Student: The target is a CoA-binding domain-containing protein: MYGDEAAVRKILTGLGDTWAIVGLSSNQRRAAYGVAEVLQRYGKRVVPVHPKAETVHGEQGYASLADIPFDVDVVDVFVNSDLAGAVADEAVSKGAKAVWFQLDVIDEAAYDRTRAAGLEMVMDRCPAIEIPRLG

The starting antibody Fv, with heavy (HC) and light (LC) chains each numbered sequentially, is: VH: QVQLQESGPGLVEPSGTLSLTCAVSGGSIHLMSSETWVRQTPGTGLEWIGEIFGTGRTNYNPSLKSRVTISVDKSKNQFSLKLSSVIAADTAAYYCARGNLLRPSSDYWGQGTLVTVSS VL: DIQMTQSPSSLSASVGDRVSITCRASQNAYDDLNWYQQKPGKAPKLLINAARKLQSGVPSRVSGSGSGTDFTLTISSLQSEDFATYYCQQYDEKTITFGQGTKVEIK

Predicted starting complex, target first:
Amino acid sequence: MYGDEAAVRKILTGLGDTWAIVGLSSNQRRAAYGVAEVLQRYGKRVVPVHPKAETVHGEQGYASLADIPFDVDVVDVFVNSDLAGAVADEAVSKGAKAVWFQLDVIDEAAYDRTRAAGLEMVMDRCPAIEIPRLG
Amino acid sequence: QVQLQESGPGLVEPSGTLSLTCAVSGGSIHLMSSETWVRQTPGTGLEWIGEIFGTGRTNYNPSLKSRVTISVDKSKNQFSLKLSSVIAADTAAYYCARGNLLRPSSDYWGQGTLVTVSS
Amino acid sequence: DIQMTQSPSSLSASVGDRVSITCRASQNAYDDLNWYQQKPGKAPKLLINAARKLQSGVPSRVSGSGSGTDFTLTISSLQSEDFATYYCQQYDEKTITFGQGTKVEIK
């Protein structure tokens, strides 16, 4: 479990509201679809990022982080661990404030370098679990 | 351990409404859960009827969509199936199932209940 | 809708045999494919999620492979408890569809 409760709280409540969701497609049975819906209910703006670039939950999608024409606050990663590190590097280049790796998305080297670049980061966590715990 | 139990009438008259309830125990229906109905006949195999997610979003099999309603009662930790205007071809074993989108390995099924549409 | 064509429809095998069951999707289903086992009078049991992810409590002799349109379930050395009917299921789009099933019978 990477990232303490203070990091989780800071990312959910303190770093702004624009979340790029990497791995978010229209597949309603993928965790990304449901978690994005939970984030929207919590007041976040979700930005779908997936090669399909679909509109999801009423938000225009993009094929990559670089294609997003505005700043994002948090990059939330649902892609598998083999791909996640490159996405974290793209989040640093995009100027995000935080990176969030979802359940079972683990890359310790990417965690270390993302934090060294000055971003907040948590790994192996989910907003749908953490938000109820905030109270 | 999460357990599911189907209940409801085993015999329904043609043009009536098939109505089943699935009681969930050992786990709650929550925002990331999914609730599914599937039916099966010996000759046709498994047929997905539809699903409801913890957020209230539904998807239905297009061939049944005009006749199907799936709903959740969170206070009773139950979900239900209504299939209207039934015909003999709706005779089947009906299964409820529950998943967790955060834990795709979580896949729980009821034991199934036979519903006969008698003419 | 994505149609799933499963083959063979049945097979006979002996304990210790290696068997393979295939499913072909009518269009790209990516990795959004499950494999279920069903014994008479019982509900289906999930064996494999996401084409290749083995479920807890499923023996390692069971494996899944493939992506896109072609998927395979393999049992490397059949045991007596493996005689059952197997179904693939795609969940890539709104409509979930199953293959027609493969009955694995004792020879």
């Amino acid at each position: 479990m990477y990232g303490d409760e203070a990091a989780v709280r800071k990312i959910l409540t303190g770093l702004g509201d624009t979340w790029a969701i990497v791995g978010l497609s229209s597949n309603q049975r993928r965790a990304a679809y449901g978690v994005a819906e939970v984030l929207q209910r919590y007041g976040k703006r979700v930005v779908p990022v997936h090669p399909k670039a679909e509109t999801v939950h009423g938000e225009q999608g993009y094929a990559s982080l670089a294609d997003i024409p505005f700043d994002v606050d948090v990059v939330d990663v649902f892609v598998n661990s083999d791909l996640a590190g490159a996405v974290a590097d793209e989040a640093v280049s995009k100027g995000a404030k935080a990176v969030w790796f979802q359940l079972d998305v683990i890359d310790e080297a990417a965690y270390d370098r993302t934090r060294a670049a000055g971003l907040e980061m948590v790994m192996d966590r989910c907003p749908a679990i953490e938000i109820p715990r905030l109270g | 351990q999460v357990q599911l139990q189907e209940s409801g009438p085993g015999l329904v008259e043609p043009s009536g409404t098939l109505s089943l309830t699935c009681a969930v125990s050992g786990g709650s229906i929550h925002l990331m859960s999914s609730e599914t109905w599937v039916r099966q006949t010996p000759g046709t195999g498994l047929e997905w009827i539809g699903e409801i997610f913890g957020t209230g979003r539904t998807n239905y099999n297009p061939s049944l969509k005009s006749r199907v309603t799936i709903s959740v009662d969170k206070s009773k930790n139950q979900f239900s199936l209504k299939l209207s205007s039934v015909i003999a071809a709706d005779t089947a074993a009906y299964y409820c199932a529950r998943g967790n989108l955060l834990r795709p390995s979580s896949d729980y099924w009821g034991q199934g209940t036979l519903v006969t549409v008698s003419s | 809708d994505i149609q799933m064509t499963q083959s063979p429809s049945s097979l006979s095998a002996s304990v210790g045999d290696r068997v393979s069951i295939t499913c072909r999707a009518s269009q790209n289903a990516y990795d959004d494919l499950n494999w279920y086992q069903q014994k008479p009078g019982k509900a289906p049991k999930l064996l494999i999620n996401a084409a290749r992810k083995l479920q807890s409590g499923v023996p390692s002799r069971v494996s899944g492979s493939g992506s896109g349109t072609d998927f395979t379930l393999t049992i490397s050395s059949l045991q007596s408890e493996d005689f059952a009917t197997y179904y693939c299921q795609q969940y890539d789009e709104k409509t979930i569809t199953f293959g027609q099933g493969t009955k694995v019978e004792i020879k």

Tutor: All structures and binding outcomes here are computed predictions, not laboratory measurements.

Student: What does LC K53S do in the first trial?

Tutor: It outperforms the starting design in silico and becomes the parent. The CDR-L2 lysine has no stable target contact, while serine grazes target N80. CDR-H3 also gains contacts with target L103, D104 and A128, though HC M32 loses some packing, so the benefit may be indirect.

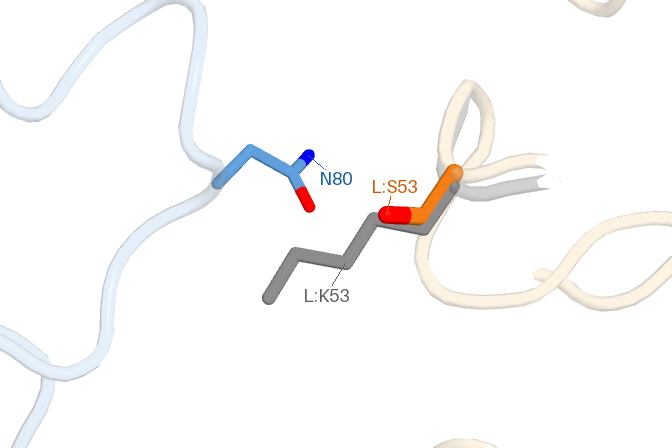
LC K53S beside target N80, with the old side chain gray, the new one orange and target residues blue. Here and below, any dashes link polar atoms that lie close in one sampled model; a bond that most other predictions lack is treated as absent in the text.

Student: What about LC I96V, in CDR-L3?

Tutor: It ties with the parent, which stays. Both side chains rest against target R29, suggesting that isoleucine's extra carbon adds little.

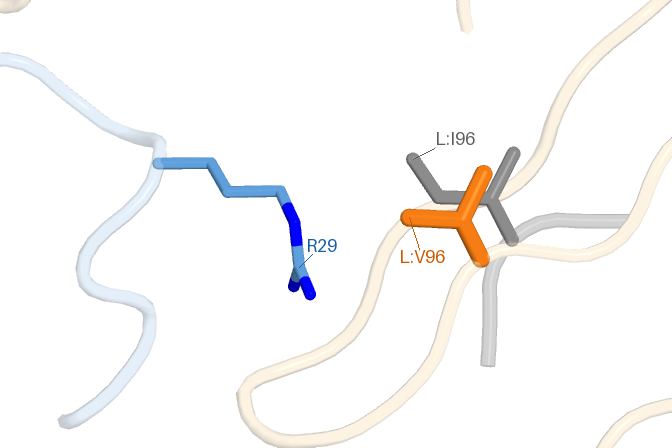
LC I96V with target R29.

Student: And HC E51D, in CDR-H2?

Tutor: The prediction is about level, so glutamate remains. Aspartate keeps the salt bridge to target R29 but no longer packs against it. Charge may matter more here than length.

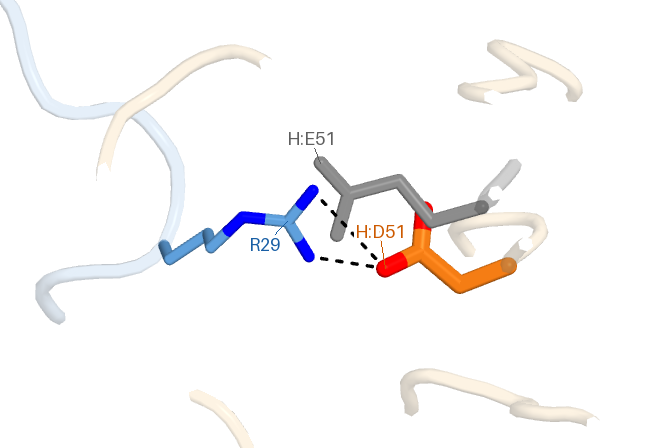
HC E51D beside target R29.

Student: How does HC R103K fare?

Tutor: It is inferior by the score and is dropped. This CDR-H3 arginine lies against target L103 and forms salt bridges with target D104 and D124. Lysine holds none of these, the pose shifts, and HC F53 comes away from target Q28 and R29. Keeping the positive charge apparently does not ensure the same fit.

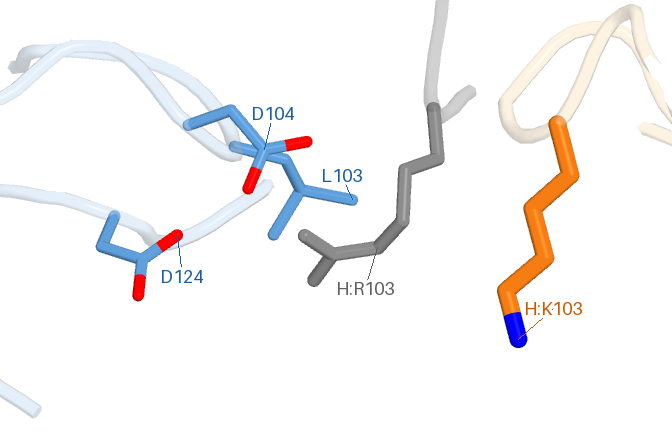
HC R103K with target L103, D104 and D124.

Student: What happens with HC F53D?

Tutor: It comes out far behind in the prediction, so phenylalanine stays. In the parent, this CDR-H2 ring lies against target Q28 and R29. The variant cannot be placed reliably, leaving its contacts unknown. An acid near arginine sounds attractive, but it probably cannot replace the ring's broad packing surface.

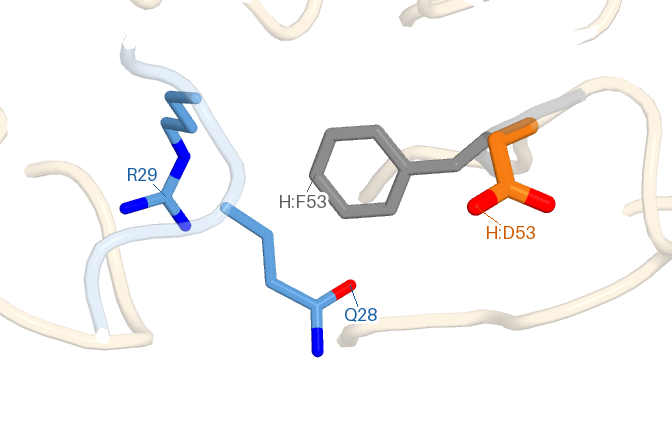
HC F53D overlaid on the parent's pose, with target Q28 and R29.

Student: And HC P104E, in CDR-H3?

Tutor: This mutation is superior by the score and joins the parent. Proline only brushes target L103 and D104. Glutamate instead packs against target R30 and A31, forming a salt bridge to the arginine and a hydrogen bond to the alanine's backbone. Matching both a positive charge and a backbone donor plausibly explains the gain.

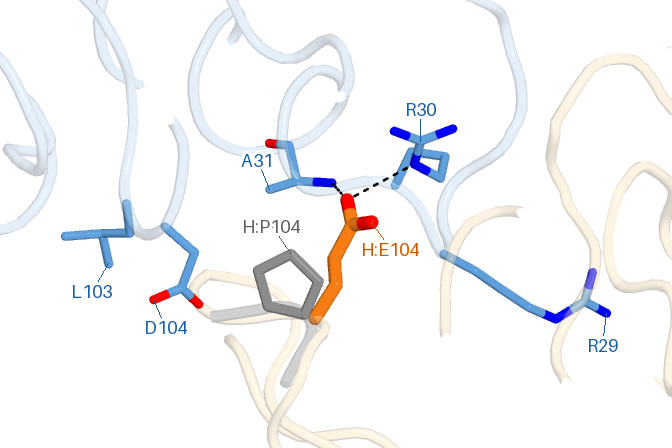
HC P104E with target R29, R30, A31, L103 and D104.

Student: What does HC F53T do?

Tutor: It underperforms the new parent by a wide margin in silico and is discarded. The ring's packing against target R29 disappears, and threonine finds no lasting contact. Together with the aspartate result, this suggests that small polar side chains cannot fill the ring's role.

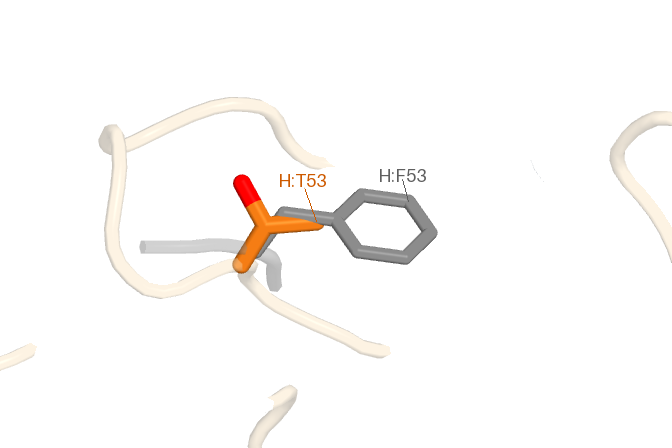
HC F53T, with no target residue near enough to be drawn.

Student: How about LC Y30R, in CDR-L1?

Tutor: The prediction puts it behind, so tyrosine is kept. Its ring covers target H50, P51 and K52, whereas arginine loses that packing and brings a positive charge near the lysine. Lost packing and repulsion may both contribute, as may contacts lost in CDR-H3.

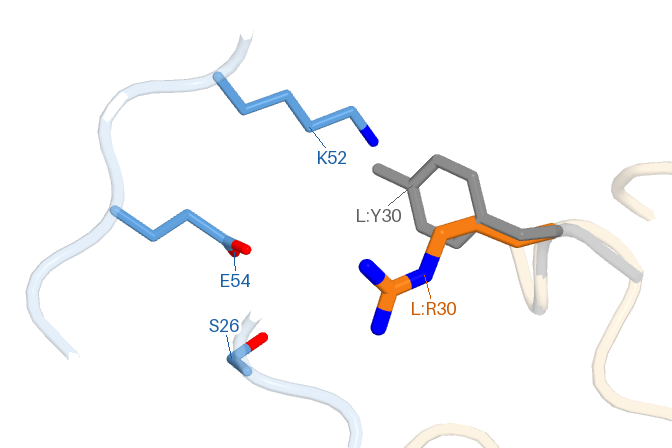
LC Y30R with target S26, K52 and E54.

Student: And LC D92E, in CDR-L3?

Tutor: It is far inferior by the score, and aspartate stays. Either acid forms a salt bridge with target K52, so the contacts do not explain this large drop.

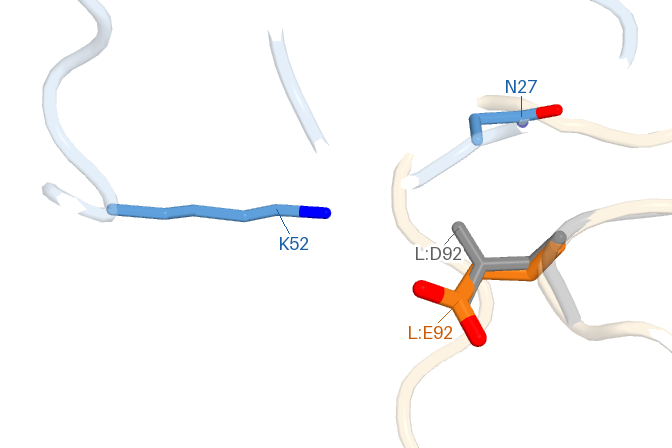
LC D92E beside target N27 and K52.

Student: What comes of HC R103I?

Tutor: It roughly matches the parent in silico and is not adopted. Isoleucine just skims target L103, giving up arginine's packing and its salt bridge to target D104. That bridge therefore seems dispensable in this parent, and lysine's earlier setback may owe more to the shifted pose.

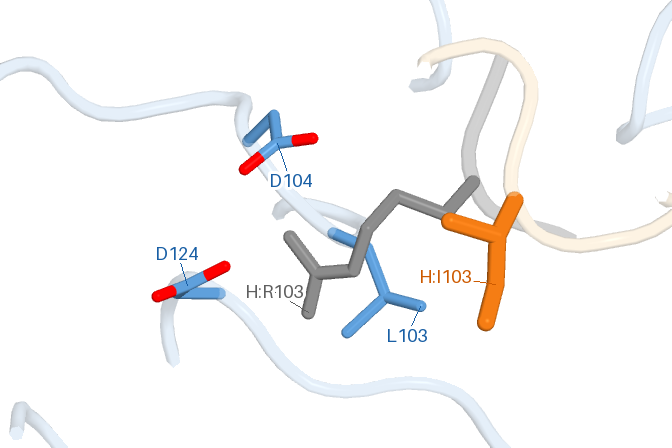
HC R103I with target L103, D104 and D124.

Student: What about HC L31R and HC M32W together, in CDR-H1?

Tutor: The pair comes out ahead in the prediction, and both enter the parent. Methionine touches only target G34, while tryptophan spreads across the target's helical residues G34, V38 and A128. Leucine has no consistent contact, and the arginine replacing it sits near target R41, a like charge. Elsewhere, LC D31 gains a salt bridge to target R30. Broader nonpolar packing is a plausible cause, but the trial cannot assign credit to either mutation.

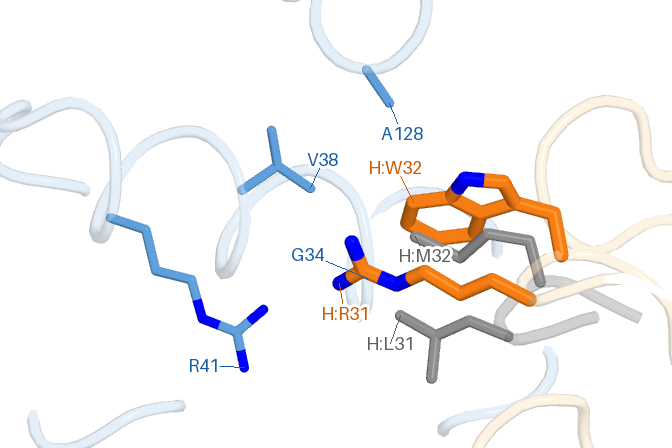
HC L31R and HC M32W with target G34, V38, R41 and A128.

Student: How does LC D92Q compare?

Tutor: It is about even by the score, leaving the parent unchanged. The salt bridge to target K52 gives way to glancing contact with target N27 and K52, so the charge appears unnecessary. Glutamine is about as long as glutamate, so length alone cannot explain the LC D92E result either.

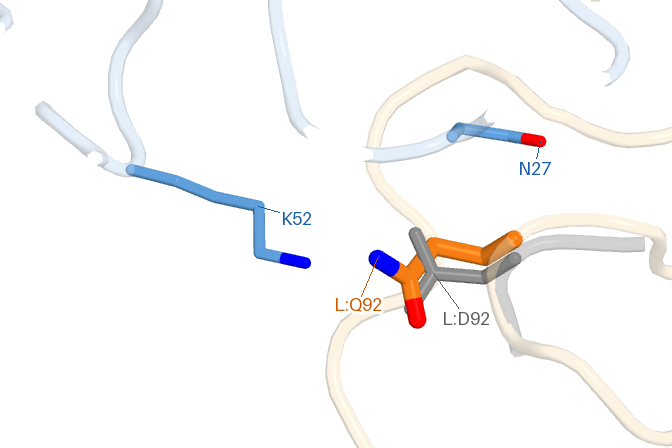
LC D92Q beside target N27 and K52.

Student: And HC W32F with LC Y91F?

Tutor: They draw level with the parent in the prediction, and neither is kept. HC F32 retains only the packing against target A128. LC F91, like tyrosine, lies against target R29 and R30 and keeps a backbone hydrogen bond to target N27, though the one to R29 is lost. Smaller rings seem tolerated, at least in combination.

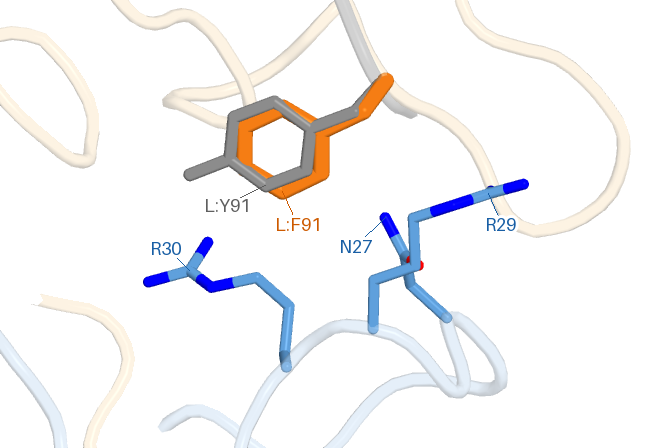
LC Y91F with target N27, R29 and R30.

Student: What about LC D32E with LC I96V?

Tutor: There is no clear change in silico, so the parent stands. In CDR-L1, glutamate preserves aspartate's hydrogen bond to target N27 and salt bridge to target R30, adding some packing against that arginine. Valine again maintains the contact with target R29. The preserved chemistry probably accounts for the tie.

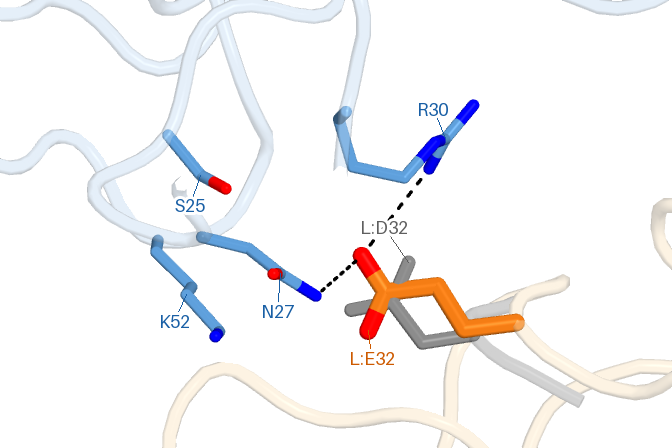
LC D32E with target S25, N27, R30 and K52.

Student: How do HC L102I and HC S105P fare in CDR-H3?

Tutor: Together they underperform in silico and are dropped. Leucine nestles against target A128 and I129, whereas isoleucine meets target C126 instead. Proline, which lacks a hydroxyl and restricts the backbone, loses serine's hydrogen bond to target D104. Either mutation, or both, could be responsible.

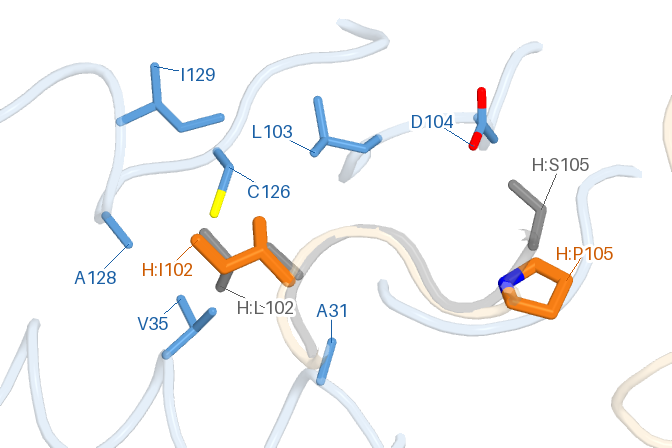
HC L102I and HC S105P with target A31, V35, L103, D104, C126, A128 and I129.

Student: Which design is best overall?

Tutor: The parent carrying LC K53S, HC P104E, HC L31R and HC M32W. It comes out far ahead of the start, with a confidently predicted interface: VH: QVQLQESGPGLVEPSGTLSLTCAVSGGSIHRWSSETWVRQTPGTGLEWIGEIFGTGRTNYNPSLKSRVTISVDKSKNQFSLKLSSVIAADTAAYYCARGNLLRESSDYWGQGTLVTVSS VL: DIQMTQSPSSLSASVGDRVSITCRASQNAYDDLNWYQQKPGKAPKLLINAARSLQSGVPSRVSGSGSGTDFTLTISSLQSEDFATYYCQQYDEKTITFGQGTKVEIK

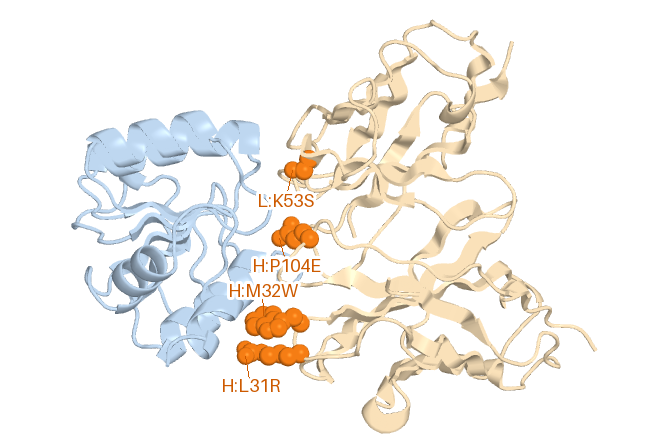
The final complex, with the target pale blue, the binder pale orange and the mutated side chains as orange spheres.

Student: What does this target want from a binder?

Tutor: The predictions favor surrounding the target's loop arginines with acids and packing surfaces. Target R29 takes an acid at HC 51, a ring at HC 53 and a branched nonpolar side chain at LC 96. Target R30 pairs with HC E104, LC D31 and LC D32, and a ring at LC 91 meets both arginines.

Around that core, they favor tyrosine at LC 30 against target H50 to K52, serine over lysine at LC 53, and an aromatic at HC 32, seen only alongside HC R31. They also favor keeping HC L102 and HC S105 together, for nonpolar packing at target A128 and I129 and a hydrogen bond to target D104.

They disfavor small polar residues at HC 53 and arginine at LC 30. Even the conservative-looking HC R103K and LC D92E fall behind where neutral replacements hold level, so preserving charge is no guarantee of preserving predicted binding.